# Designing a minibinder against a TF-B3 domain-containing protein

The target is a TF-B3 domain-containing protein from Tripterygium wilfordii, possibly just one domain of it.

Target sequence: MAFFEKTLTSTDVEKRLSIPTRCFAHFKGRIEGTHAVGLKVKDDKGQLMTFCCTTRKKGYKKPVFTKGWREYVRRKKLRAGDKIVFQPSGDEDGGVVYKIEAKRRITILGPQVWCNVSDA

Starting minibinder, 77 residues: QNKSLKDALEFLENRGEFESEENAIDIYNIIYSAYEEQKKKFAKSKSSEAAEQIELLEKLLALISIKIEKFKEEKKQ

Every structure and every effect on binding described here is a computational prediction, not a measurement.

## Step 1: Q38V

Q: How does the design fare with Q38V, in the binder's second helix?

A: It ranks better, and V38 joins the baseline. Q38 packs against L109 in a target loop, whereas the shorter valine only grazes it, so extra contact cannot explain the gain. One possibility is that a small nonpolar side chain suits the neighborhood of this leucine better than a polar amide does.

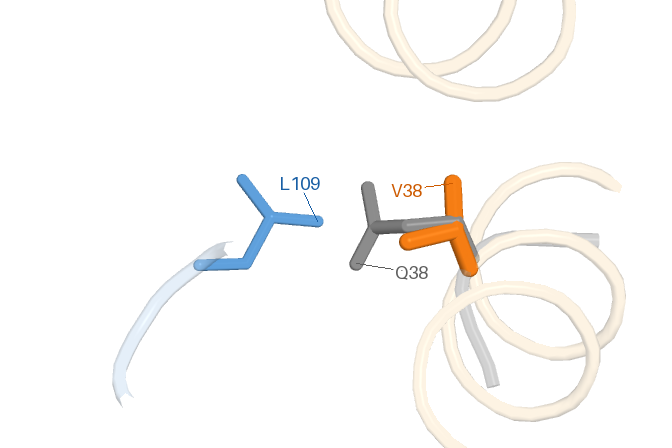
Q38V beside target L109, with the old side chain in gray, the new one in orange and target residues in blue. In every panel, a dashed line is a polar contact in that particular model; the text goes by what most predictions agree on, which may be fewer bonds.

## Step 2: E19Q

Q: What follows from E19Q, in the loop after the binder's first helix?

A: The design ranks about the same, and the baseline keeps E19. The glutamate forms a salt bridge with target K103. Glutamine is similar in size but uncharged, and makes only glancing contact with target E101, K103 and N116. The bridge may be worth little overall, perhaps because the negative E101 is also nearby.

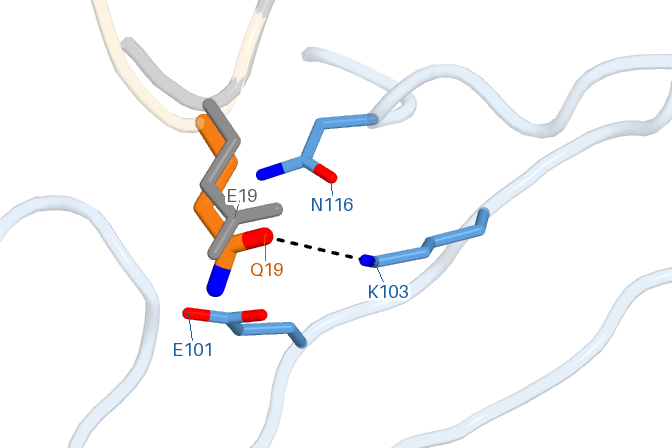
E19Q with target E101, K103 and N116.

## Step 3: F11T

Q: What is the predicted effect of F11T, in the binder's first helix?

A: It is expected to hurt badly, so F11 stays. The phenylalanine ring rests against four target strand residues: R104, I106, C115 and V117. With threonine, the binder cannot be placed on the target with confidence. A small, partly polar side chain probably leaves this largely hydrophobic patch uncovered.

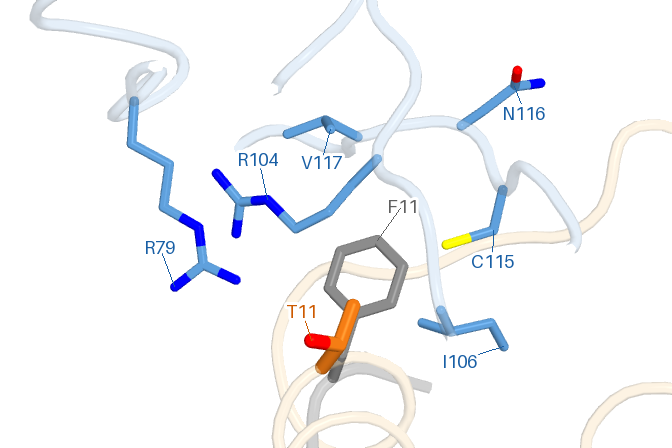
F11T with target R79, R104, I106, C115, N116 and V117.

## Step 4: I31L

Q: How does I31L, in the binder's second helix, compare with the baseline?

A: It ranks far lower and is dropped. I31 packs against target I108, but the leucine variant yields no reliable model of the complex. The two side chains have the same size and similar hydrophobicity, differing in where they branch. Shape therefore seems to matter here, either for meeting I108 or for the binder's own packing.

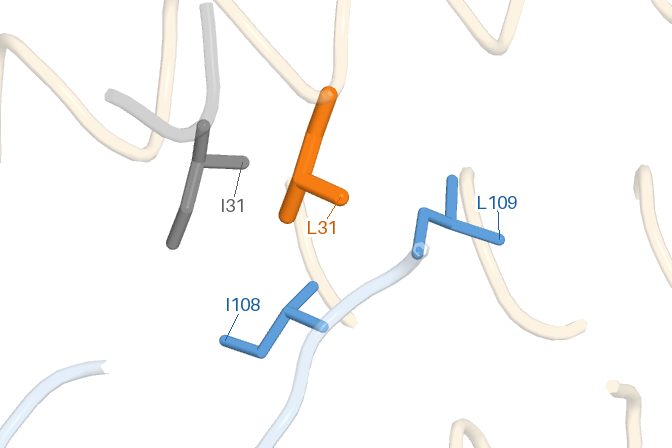
I31L with target I108 and L109.

## Step 5: A34M

Q: What happens with A34M, one turn further along the same helix?

A: The variant is inferior by the score, and A34 is retained. Alanine hardly reaches target I108, while methionine packs against I108, L109 and P111. Elsewhere, binder L12 loses contact with target C115, and binder E17 loses its salt bridge to target K45. The longer side chain may shift the binder, gaining local contact at the expense of the overall fit.

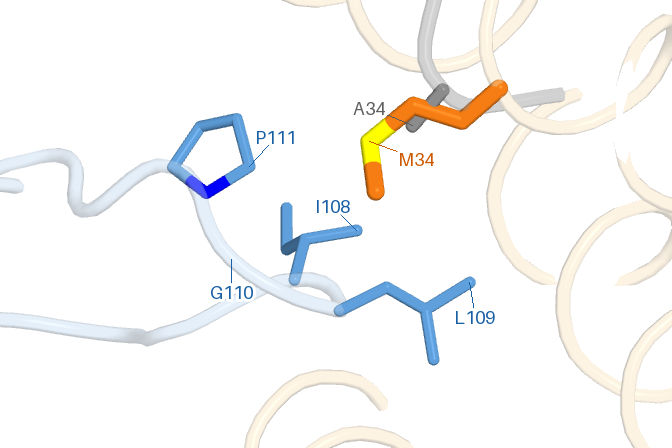
A34M with target I108, L109, G110 and P111.

## Step 6: L57F

Q: Where does L57F, in the binder's third helix, leave the design?

A: It ranks much worse, so the baseline keeps L57. The leucine just brushes target I108 and L109. Phenylalanine does pack against L109, but binder Q53 loses its own contact with that residue, and binder L12 again parts from target C115. The rigid ring plausibly crowds the space around the target loop.

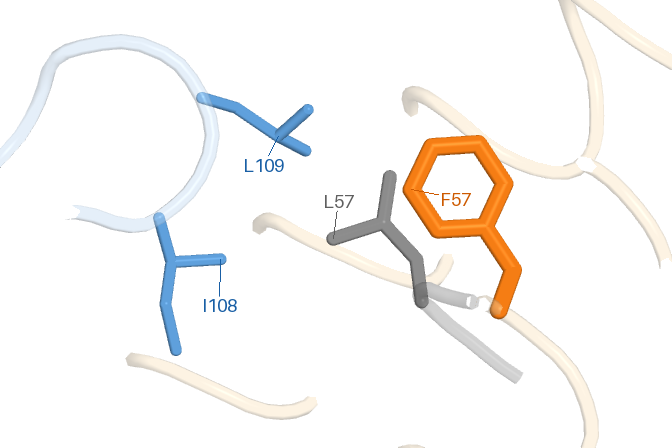
L57F with target I108 and L109.

## Step 7: F11W

Q: How does the binder respond to F11W, in its first helix?

A: This substitution is expected to hurt severely and is not kept. The packing of F11 on target R104, I106, C115 and V117 gives way to an uncertain binding arrangement. Tryptophan is aromatic too, but its double ring may be too large. Together with F11T, this suggests a site that needs a side chain of a particular size and shape.

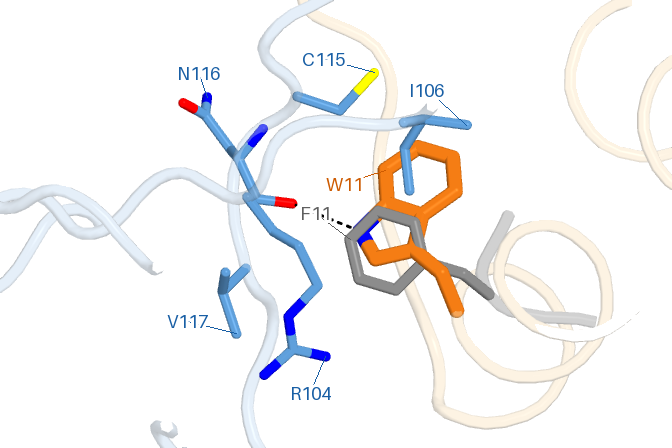
F11W with target R104, I106, C115, N116 and V117.

## Step 8: L5F

Q: What does L5F, near the start of the binder's first helix, do to the ranking?

A: The design ranks far lower, and L5 remains. Leucine lies against target I108 and L109, a natural match between aliphatic side chains. With phenylalanine, no dependable placement of the binder emerges. The position stays hydrophobic, so the likelier problem is the ring's bulk or flat shape.

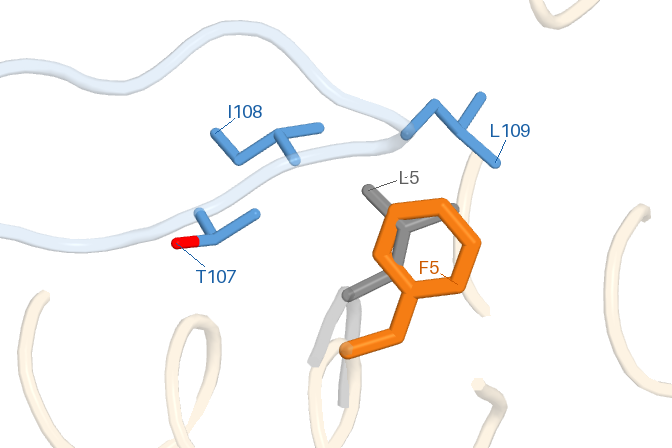
L5F with target T107, I108 and L109.

## Step 9: I27S

Q: How does I27S, in the binder's second helix, turn out?

A: It ranks worse and is set aside. Both isoleucine and serine contact V113 on a target strand, so the partner residue does not change. The likely difference is the quality of the contact: serine covers less of the valine and brings a hydroxyl to a nonpolar surface.

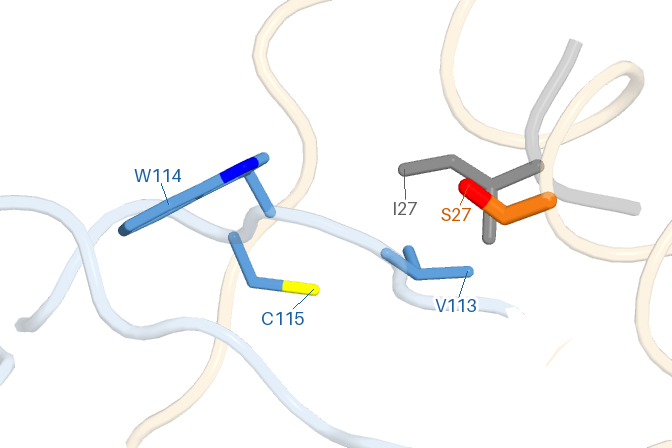
I27S with target V113, W114 and C115.

## Step 10: I27K

Q: And what about I27K, at the same binder position?

A: By the score it is greatly inferior to the baseline, which keeps I27. Isoleucine packs on target V113, whereas lysine leaves the complex without a trustworthy model. Burying a charge against valine would be costly. Both replacements point to a preference for a hydrophobic side chain, with the long, charged one tolerated less than the small, polar one.

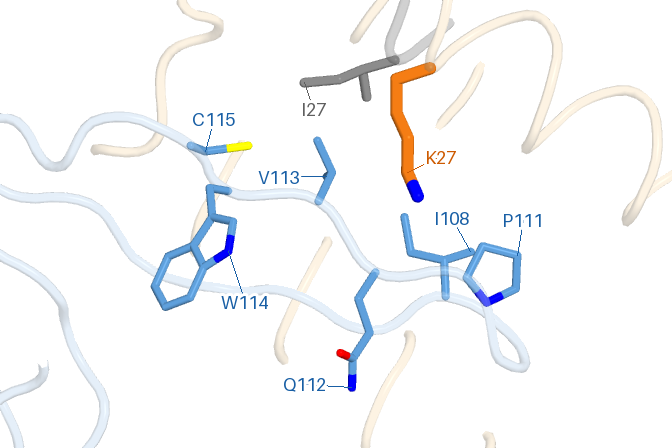
I27K with target I108, P111, Q112, V113, W114 and C115.

## Step 11: R15L

Q: What comes of R15L, at the end of the binder's first helix?

A: The ranking is essentially unchanged, and R15 stays in the baseline. The arginine side chain hydrogen-bonds to the backbone of target K76, and its own backbone bonds to target S118, but its positive charge sits near target R104. Leucine removes both the repulsion and those bonds, packing on target N116 and S118 instead.

The neighboring contacts shift too. Binder G16 gains a backbone bond to target S118, the backbones of binder E17 and E19 gain bonds to target N116, and E17 no longer sits close to the like-charged target D44. Meanwhile, binder A8 and L12 lose their packing on target I106 and C115, respectively. The gains and losses appear to cancel.

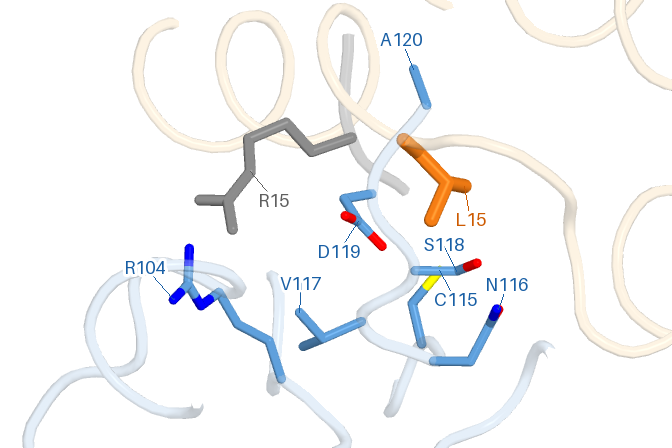
R15L with target R104, C115, N116, V117, S118, D119 and A120.

## Step 12: S4D

Q: What is predicted for S4D, at the beginning of the binder's first helix?

A: It is expected to help, and the baseline now carries S4D+Q38V. Serine scarcely touches T107 on a target strand, while aspartate packs against it. That closer contact may account for the gain. Aspartate also tends to stabilize the beginning of a helix, which could contribute, but no new salt bridge with the target appears.

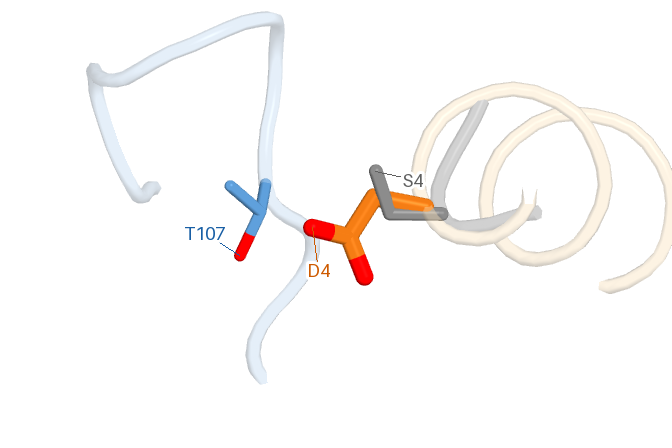
S4D with target T107.

## Step 13: L5F

Q: How does L5F fare now that the binder has D4 next door?

A: It again ranks far worse, and L5 is kept. As in step 8, the leucine packs on target I108 and L109, and phenylalanine leaves the binder's position in doubt. The neighboring aspartate does not rescue it, which supports the inference that the ring itself fits poorly.

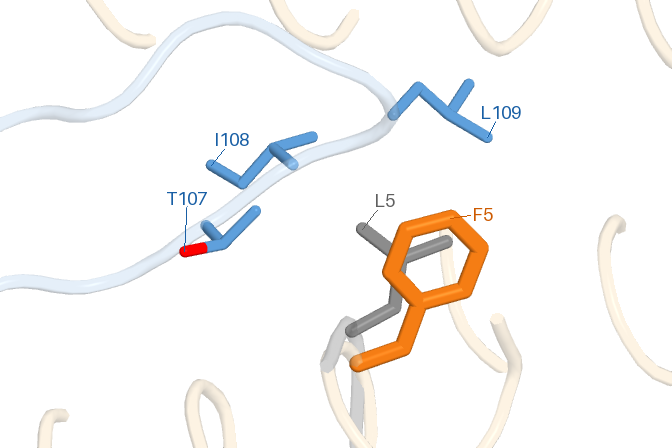
L5F with target T107, I108 and L109.

## Step 14: F11Y

Q: What is the outcome of F11Y, in the binder's first helix?

A: The variant ranks much lower and is discarded. Tyrosine adds only a hydroxyl to the ring that packs on target R104, I106, C115 and V117, yet the complex can no longer be modelled with confidence. The hydroxyl may lack room or a hydrogen-bond partner. With threonine and tryptophan also disfavored, the site seems closely matched to phenylalanine.

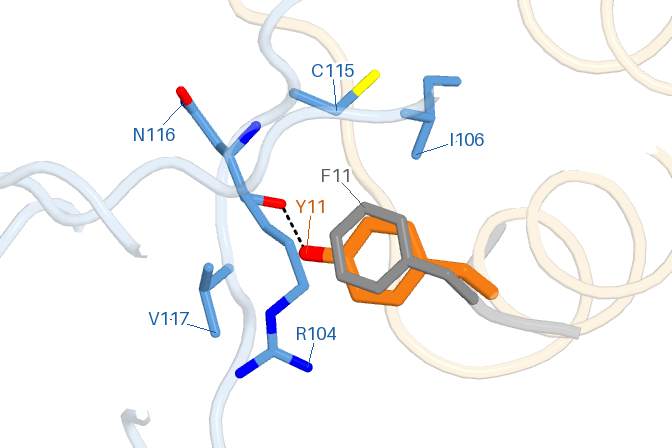
F11Y with target R104, I106, C115, N116 and V117.

## Step 15: I31L

Q: How does I31L, in the binder's second helix, compare with the S4D+Q38V baseline?

A: Once more it is expected to hurt greatly, so I31 stays. Isoleucine packs on target I108, and leucine again gives no convincing bound arrangement. The same result in two backgrounds strengthens the case that branching matters here, although the contacts do not show exactly why.

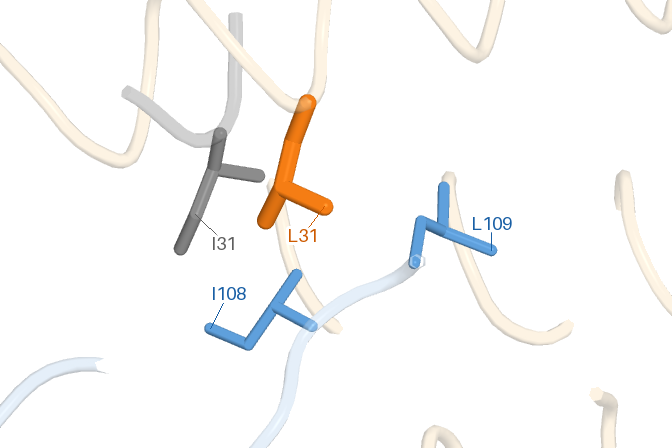
I31L with target I108 and L109.

## Step 16: R15Q

Q: What does R15Q do at the end of the binder's first helix?

A: It is superior by the score, and the baseline becomes S4D+R15Q+Q38V. In the preceding baseline, the R15 side chain hydrogen-bonds to the backbones of target K76 and S118 and packs on A120, while its own backbone also bonds to S118. Glutamine preserves all of this, adds packing on target V117 and removes the positive charge near target R104.

The gain comes even though binder L12 loses contact with target I106 and C115. Leucine at position 15 also removes the charge, with no net benefit, so the advantage probably lies in shedding it while keeping the hydrogen bonds.

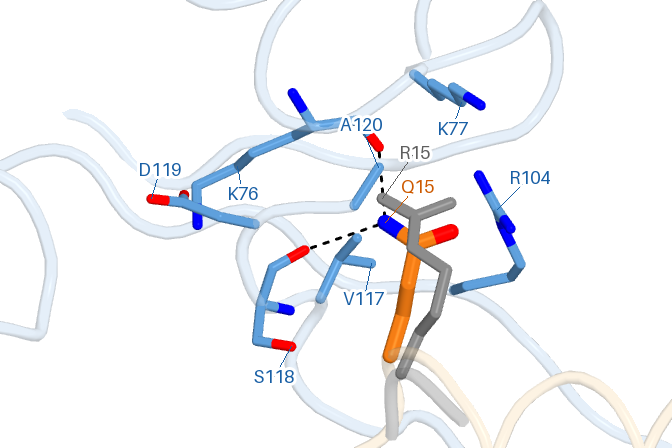
R15Q with target K76, K77, R104, V117, S118, D119 and A120.

## Step 17: Q15S

Q: How does the design rank with Q15S, at that same binder position?

A: It ranks lower, and the baseline keeps Q15. Serine retains only the backbone-to-backbone hydrogen bond with target S118. The side-chain bonds to target K76 and S118 disappear, as does the packing on V117 and A120. Serine is neutral and polar like glutamine, but it seems too short to reach these partners.

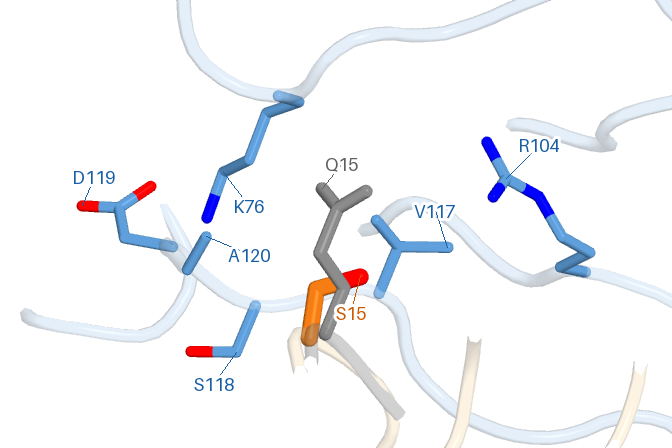
Q15S with target K76, R104, V117, S118, D119 and A120.

## The resulting design

The best design overall carries S4D+R15Q+Q38V. It ranks far better than the starting design, and its interface is predicted with confidence.

Final sequence: QNKDLKDALEFLENQGEFESEENAIDIYNIIYSAYEEVKKKFAKSKSSEAAEQIELLEKLLALISIKIEKFKEEKKQ

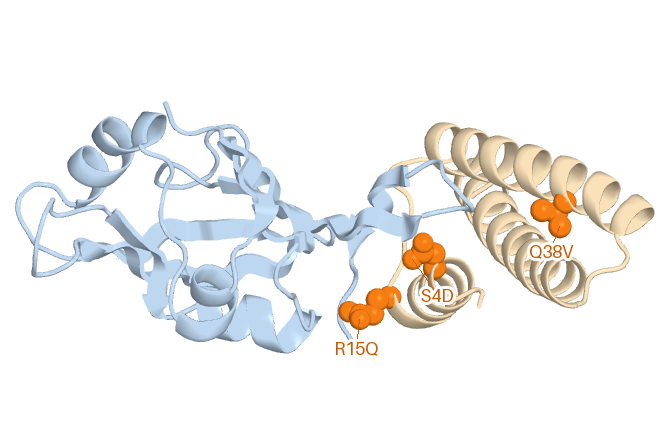
The whole final complex, with the target in pale blue, the binder in pale orange and the side chains that differ from the start as orange spheres.

## What this target wants from a binder

The predictions favor a closely fitted hydrophobic center. Binder F11 covers target R104, I106, C115 and V117, and phenylalanine is strongly preferred over threonine, tyrosine or tryptophan. Binder L5 meets target I108 and L109, I31 meets I108, and I27 meets V113. These three positions do best with their original aliphatic side chains. Binder A8, F18, I30 and Q53 also pack against the target, but their preferences are untested.

Around that center, the predictions favor polar side chains with suitable reach. At binder position 15, glutamine bonds to the backbones of target K76 and S118 without placing a positive charge near R104. Aspartate at position 4 packs on target T107. The salt bridge from binder E19 to target K103 appears dispensable, while the one from binder E17 to target K45 is not tested on its own.

Near the target's I108 and L109, the predictions favor modest size: valine at binder position 38, alanine at 34 and leucine at 57. They argue against extra bulk at 5, 34 or 57, leucine at 31, a polar or charged side chain at 27, and one as short as serine at 15. On this surface, adding contacts is no guarantee of better predicted binding, and even a conservative substitution can upset the modelled fit.